# Design review: a minibinder for a DUF3575 domain-containing protein

The target was a DUF3575 domain-containing protein from an unclassified Hymenobacter.

Target sequence: MKNFLLLCALAGWVRVASAQDAPRPNTQVVSVGAFGLAPNAGLQYEFRLTKHFSLGVQGARYFSSDYPGYQAALFGRYYFRPAAPAGFYAQGQLGAFWHDGQIRAEMPGYSGQSATRLKGPGFGLGLGYQLLLGQHLALNAGLGLKFYFIKNLGYCDCGYVGDWYTTGQPGSVLDGQLNIGYAF

Starting minibinder: SALERAIARHLREFIRLGREALRLRREDARGEGSPEERRRRRRAFRQTWIELYINFFKLFFLLVAAKNA

Predicted starting complex, target first:
Amino acid sequence: MKNFLLLCALAGWVRVASAQDAPRPNTQVVSVGAFGLAPNAGLQYEFRLTKHFSLGVQGARYFSSDYPGYQAALFGRYYFRPAAPAGFYAQGQLGAFWHDGQIRAEMPGYSGQSATRLKGPGFGLGLGYQLLLGQHLALNAGLGLKFYFIKNLGYCDCGYVGDWYTTGQPGSVLDGQLNIGYAF
Amino acid sequence: SALERAIARHLREFIRLGREALRLRREDARGEGSPEERRRRRRAFRQTWIELYINFFKLFFLLVAAKNA
């Protein structure tokens, strides 16, 4: 652990001491920030495949008191102007979610609530802009739609997780991201 | 310039909001106080989170404008 931190510090120092405008393309971005509208923190890794396309993975821990858990996704981005990973992009993602949640059941003469595990696959689409400042700083902002449907609740009119899909919850159909990263 | 001052203002505000969000998260993790007080802190955290999002988008667009100038 200590040696890894020292190597990271030395690598960072060497990069700061290097020539400021080295003429090489940045093909990879490692980012931290929010990957959803509900309170979360996560990591993202993106790499360029072609002038216009990139692929990546992202993962986020959601720390909502209502639906704590995790989401992860594999994404692809199309950058409308070359070169990836800079500029305006369209994004598609295939993901999965793992949350704890509550399901309400309401029937004649009964109203109850139980804790359960909410999990499943999902997908999303979005638009965004990744700004590269200098050689290494990346800032990213995006908005889109995320479709993380709760499978077990489609058959019970009395059981609902309507608030799961509410803006501000991890299952919100409206999606967003904002993150800061290092391009190399 | 006016653009540089706006960037500086929003950067300071983002840092302030970030510190506040971390404070509220730590307080929520402790779970101290009455149920009503805990509920108020959770609302405050959500409000701060929304403000962070808005402030980041403002700062982001200012930085885009600065780069294209």

All structures and binding outcomes here were predicted computationally, and none was measured in an assay.

## 1. W49Y

With W49Y in its second helix, the binder was predicted to underperform the starting design. Trp49 had rested against the target's Ala34, Ala38, Pro39 and Asn40 and hydrogen-bonded to the backbone of Leu37. The smaller tyrosine may have filled this site less well, but the variant could not be placed reliably enough to tell. The starting design remained the current lead.

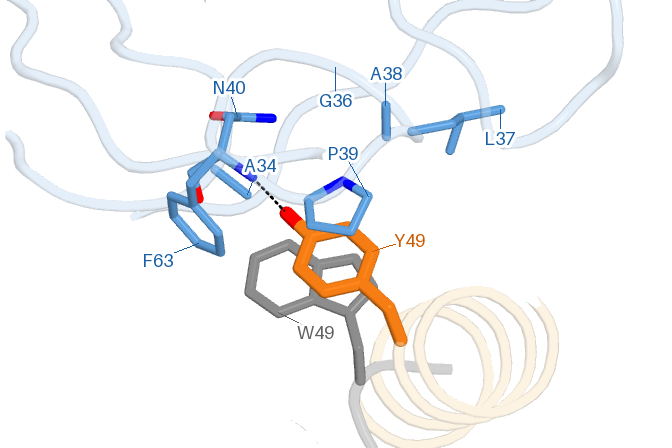
W49Y near target Leu37, Pro39 and Asn40, with the old side chain gray, the new one orange and target residues blue. Only one of the repeated predictions is pictured each time, with dashes for its possible hydrogen bonds; some don't hold up in repeat predictions, and the text doesn't count them.

## 2. F60M

As I read the prediction, F60M was a gain for binding. Farther along the second helix, methionine met the same target residues as phenylalanine had: Tyr129, Leu131, Leu139, Asn140 and Ala141. Meanwhile, binder Tyr53 reached target Gly176 and Gln177, and binder Phe56 reached target Ala141. A flexible side chain on this largely hydrophobic strand surface may have let its neighbors settle closer. F60M was carried forward.

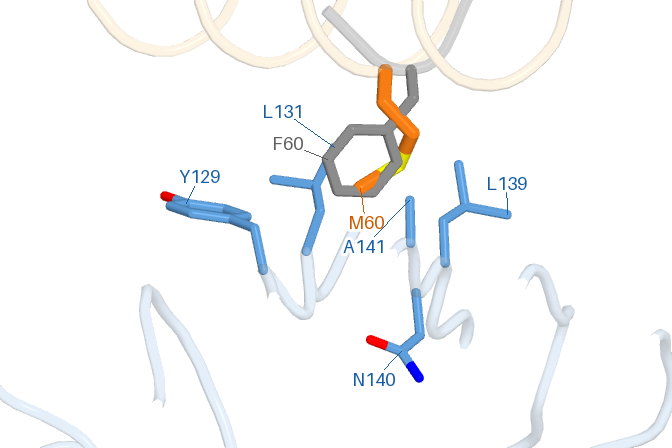
F60M among target Tyr129, Leu131, Leu139, Asn140 and Ala141.

## 3. W49Y

In the binder now carrying Met60, W49Y sharply reduced predicted binding. Tyrosine stayed on the target's Ala34, Ala38 and Pro39, trading tryptophan's hydrogen bond to the Leu37 backbone for bonds to Gly36 and Asn40. Binder Arg25 also left the vicinity of the like-charged target Arg61. These contacts did not explain so large a loss, and the replacement was dropped.

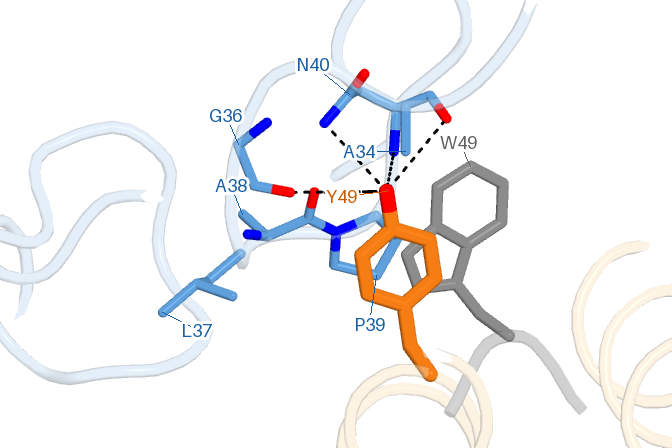
W49Y beside target Ala34 and the stretch from Gly36 to Asn40.

## 4. F57L

Introduced into the current lead, F57L was a major setback for modelled binding. Phe57, in the second helix, had covered the target's strand residues Ala141, Gly142 and Leu143, whereas leucine only grazed Ala141. Binder Tyr53 found new partners but lost its hydrogen bond to target Gly36, and binder Arg42 lost its bond to target Ser65. A broad ring probably suited this flat patch better, and Phe57 stayed.

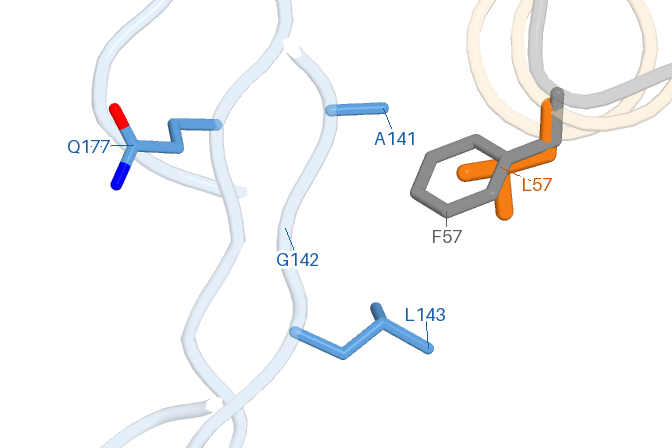
F57L facing target Ala141, Gly142, Leu143 and Gln177.

## 5. F56W

The call for F56W was that predicted binding went up. Phe56, also in the second helix, had touched target Ala141 and Leu178. Tryptophan kept both, extended to Leu139 and Ile180, and hydrogen-bonded to the Asn140 backbone. In the binder's first helix, Phe14 gained contact with target Leu178. The indole's larger face and NH donor likely suited a hydrophobic strand surface with accessible backbone. This variant became the current lead.

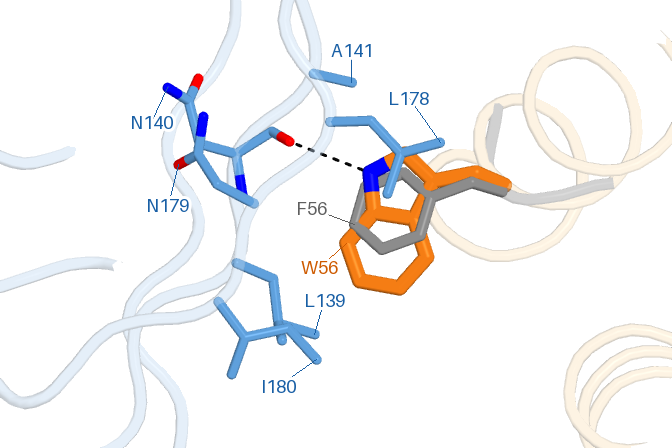
F56W with target Leu139, Asn140, Ala141, Leu178 and Ile180.

## 6. F45H and W49Y

For F45H and W49Y together, the computed binding verdict was favorable. His45 lay against target Pro39, as Phe45 had. One helical turn along, Tyr49 kept target Ala38 and Pro39, gave up Ala34, and bonded to the backbone of Asn40 instead of Leu37. Binder Arg46 gained contact with target Pro39, and binder Tyr53 with target Gly36.

W49Y alone had fared worse twice, so its effect seemed to depend on context, perhaps His45 or the recently added Trp56. Neither replacement could be credited separately, and both were kept.

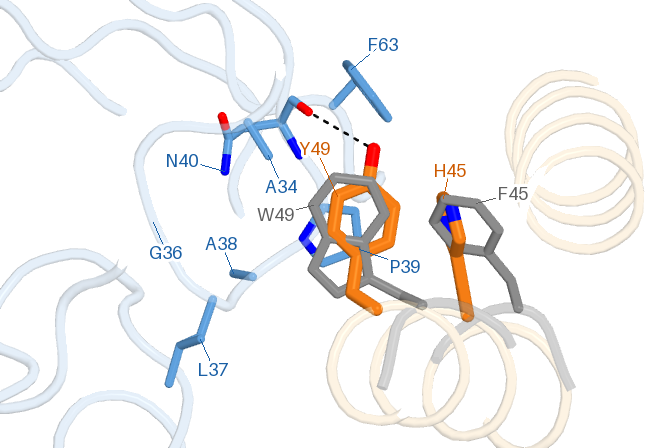
F45H and W49Y around target Ala38, Pro39, Asn40 and Phe63.

## 7. F14Y and D28Q

With F14Y and D28Q in its first helix, the binder fell far short of the current lead in predicted binding. Tyr14 only brushed target Leu178, where Phe14 had sat snugly, while Gln28 preserved the hydrogen bond from Asp28 to target Ser65. A hydroxyl near a hydrophobic patch or the loss of a negative charge could have been responsible, but the pairing left this unresolved. Neither was retained.

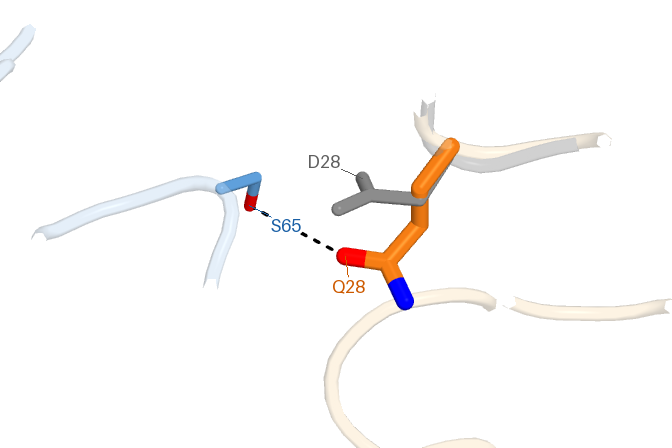
D28Q beside target Ser65, with the old binder laid onto the new pose.

## 8. R25E and R46G

By my reading, R25E with R46G was a large loss for predicted binding. Glu25, in the first helix, still leaned on target Phe63 as arginine had. Gly46 gave up the arginine's contact with target Pro39 and only skimmed Gly168, and binder Tyr53 lost target Ala34. Glycine may also have loosened the second helix, though the charge reversal at position 25 could not be excluded as a cause. The current lead stood.

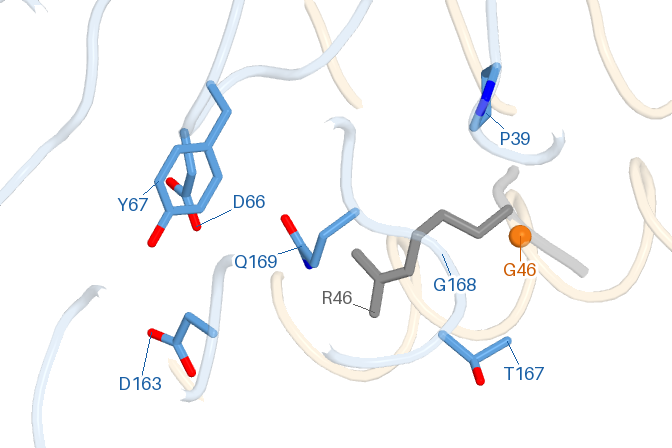
R46G near target Pro39, Asp66, Thr167 and Gly168.

## 9. K67E

In this binder, K67E did not appreciably alter expected binding. Lys67, near the end of the second helix, had hydrogen-bonded to the backbone of target Leu132. Glutamate, which cannot donate such a bond, made only glancing contact with target Leu133. That peripheral bond apparently contributed little, and the current lead kept its lysine.

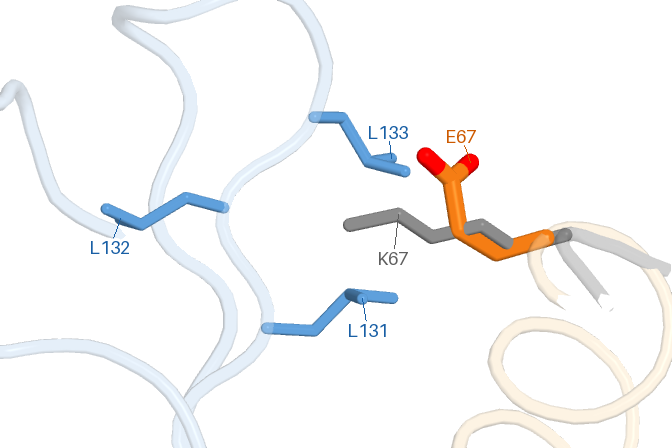
K67E alongside target Leu131, Leu132 and Leu133.

## 10. H45N

Introduced into the second helix, H45N was a setback for predicted binding. The histidine ring had rested on target Pro39, which the smaller asparagine scarcely reached. Binder Arg46 lost that proline too, although binder Tyr49 gained contact with target Leu37 and a hydrogen bond to the Ala38 backbone. A ring at position 45 probably covered the proline better, and His45 was retained.

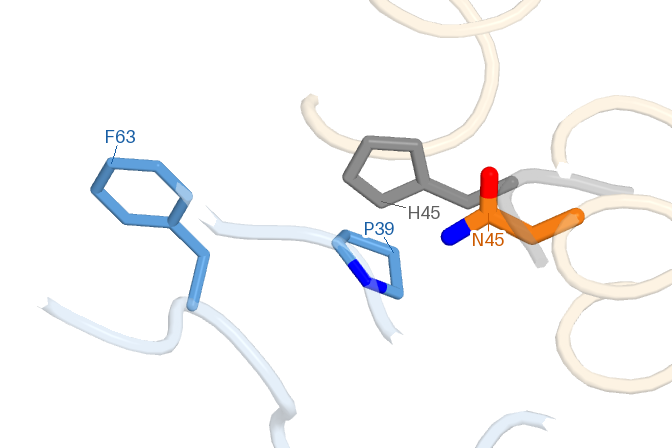
H45N next to target Pro39 and Phe63.

## 11. Y53F and K67E

The call for Y53F with K67E was that computed binding went steeply down. In the middle of the interface, Phe53 kept tyrosine's contacts with target Ala34, Gly36, Leu37, Gly176, Gln177 and Leu178, but could not hydrogen-bond to the Gly36 backbone. Glu67 again lacked the bond to target Leu132. Because K67E alone had been neutral in the same design, the missing hydroxyl at position 53 was the likelier cause. The variant was set aside.

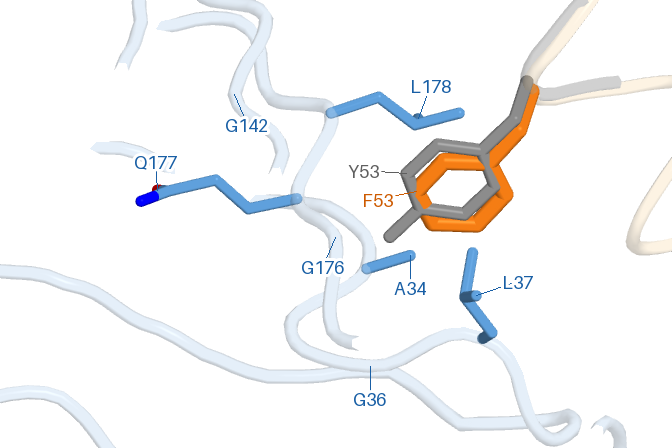
Y53F among target Ala34, Gly36, Leu37, Gly176 and Leu178.

## 12. Y49F and M60F

For Y49F with M60F, the predicted binding verdict was neutral. Phe49 lost tyrosine's bond to the target's Asn40 backbone but added contact with Ala34 and Leu37. Phe60 occupied methionine's patch and also reached target Leu131. Extra nonpolar contact may have offset the lost bond, or a gain at position 49 may have masked the cost of undoing F60M. Tyr49 and Met60 stayed.

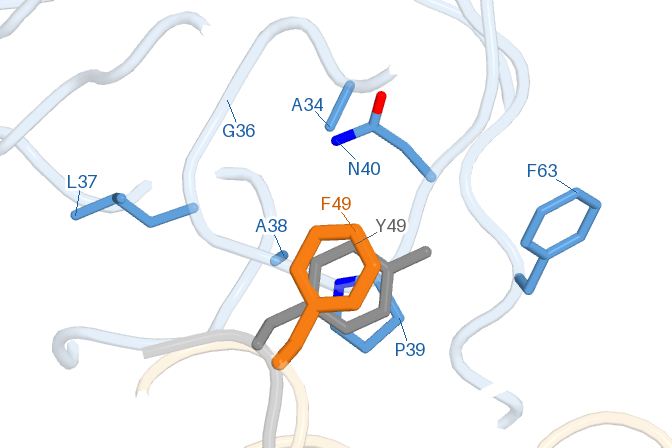
Y49F against target Ala34, Leu37, Ala38, Pro39 and Asn40.

## 13. D28G and L52H

With D28G and L52H in place, the binder was predicted to trail the current lead by a wide margin. Asp28 had hydrogen-bonded to target Ser65, and Leu52, in the second helix, had lightly touched target Leu178. Neither new residue held a lasting contact, and binder Arg46 slipped off target Pro39. Either glycine in a helix or a polar ring replacing leucine could have hurt. Both were discarded.

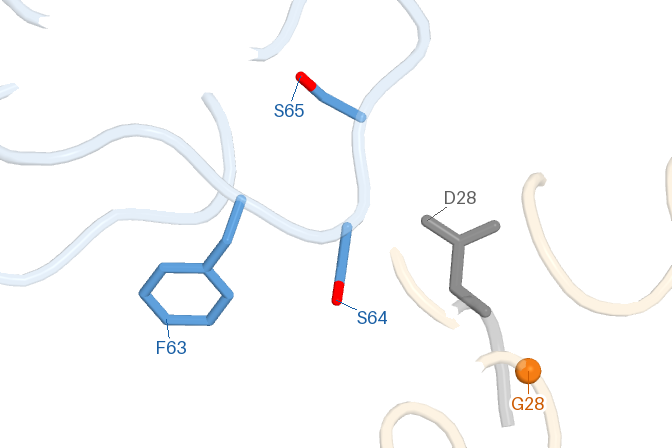
D28G near target Phe63, Ser64 and Ser65.

## 14. D28H

In this binder, D28H greatly reduced modelled binding. Histidine still touched target Ser65 but did not reproduce aspartate's hydrogen bond to it. As a lone replacement, it showed that position 28 itself was sensitive. Since the variant with Gln28 had kept the bond and still fared poorly, aspartate's small size or charge may have mattered as well. Asp28 stayed.

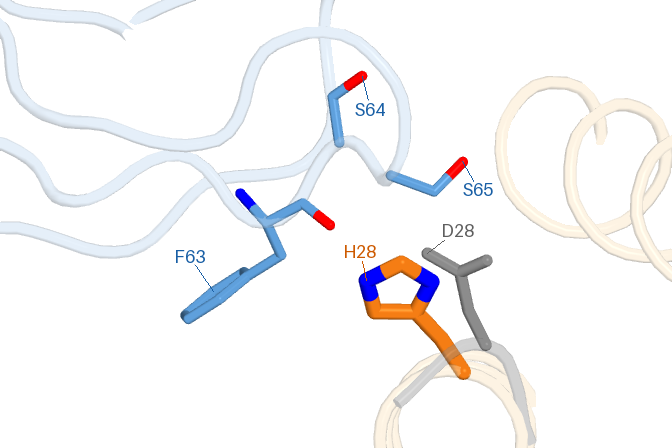
D28H beside target Phe63, Ser64 and Ser65.

## 15. D28E and Y53E

Introduced together, D28E and Y53E were a severe setback for predicted binding. Glu28 kept the hydrogen bond to target Ser65 and also bonded to its backbone. Glu53 retained only target Leu37 and Leu178, losing the Gly36 bond. Binder Phe14 also lost target Leu178, and binder Arg46 lost target Pro39. Putting a charge in tyrosine's largely nonpolar site seemed the likelier problem, although it was not tested alone. Neither replacement advanced.

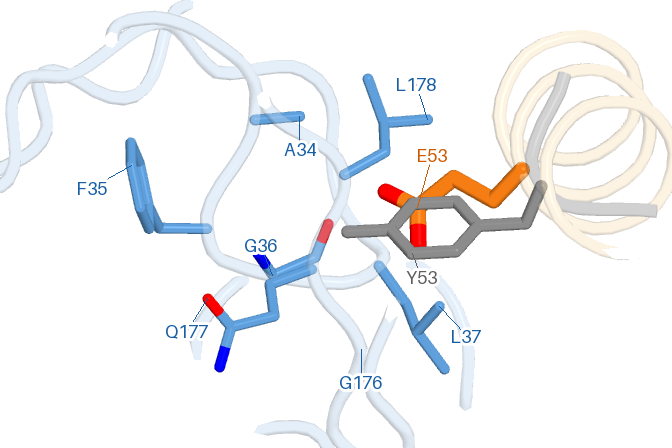
Y53E with target Ala34, Gly36, Leu37, Gln177 and Leu178.

## 16. R42S and F57Y

The call for R42S with F57Y was that predicted binding rose. Early in the second helix, Ser42 exchanged arginine's salt bridge with target Asp66 for a hydrogen bond to Ser65. Tyr57 preserved the ring's contacts with target Ala141, Gly142 and Leu143 and added a hydrogen bond to the Gly142 backbone. Binder Lys67 gained target Leu131.

Binder Arg39 also no longer lay near the like-charged target Arg104, but several poorer variants had shared that change. Either new hydrogen bond may have helped, and both replacements were kept.

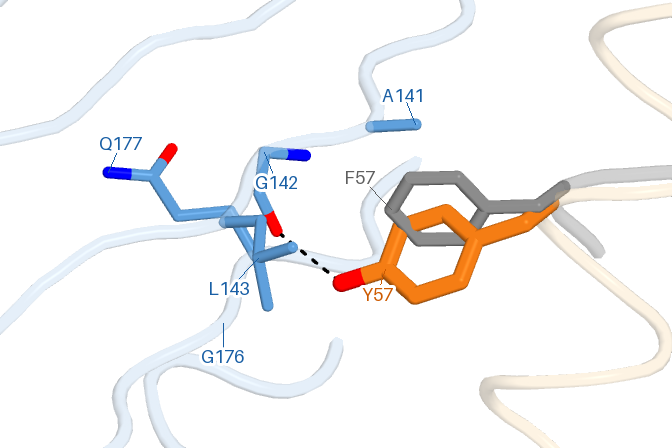
F57Y facing target Ala141, Gly142 and Leu143.

## The final design

Variant 16 was the best overall, carrying R42S, F45H, W49Y, F56W, F57Y and F60M. Its predicted binding was far better than the starting design's, and its interface was modelled with confidence.

Final sequence: SALERAIARHLREFIRLGREALRLRREDARGEGSPEERRRRSRAHRQTYIELYINWYKLMFLLVAAKNA

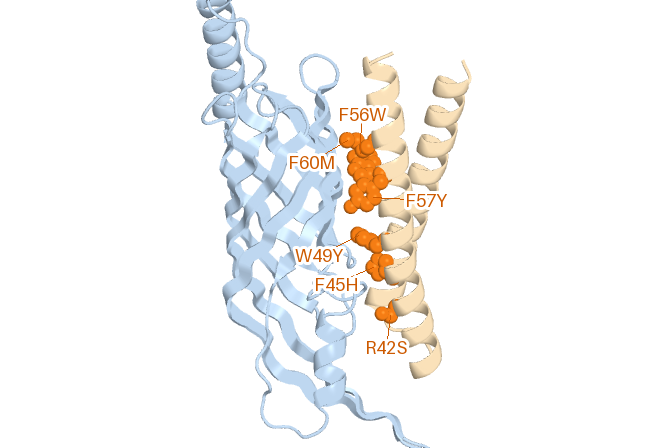
The final complex, with the target pale blue, the binder pale orange and side chains that differ from the start as orange spheres.

## What the predictions favored

The predictions favored a helix that laid large side chains across the target's hydrophobic strands and hydrogen-bonded to nearby backbone. At the center, that meant tyrosine at binder position 53, bonded to target Gly36, and tryptophan at 56, spanning target Leu139 and Ile180 and bonded to Asn40. Binder position 57 did best with an aromatic ring over target Gly142. Methionine beat phenylalanine at 60 when changed alone, though its reversal alongside Y49F was neutral.

Around the target's Pro39 loop, the favored binders had rings at positions 45 and 49 and kept Arg46, with the best ring at 49 depending on context. Near target Ser65 they kept Asp28, although its hydrogen bond was not among the final contacts, where binder Ser42 engaged that serine. Binder position 67 tolerated a charge reversal.

The predictions argued against removing the hydroxyl or ring of binder Tyr53, placing leucine at 57 or asparagine at 45, and replacing Asp28. Variants with glycine at 28 or 46 also fared poorly, though each carried a second replacement. Added hydrogen bonds were no guarantee of better predicted binding, and looked most useful where the side chain also kept its hydrophobic contacts.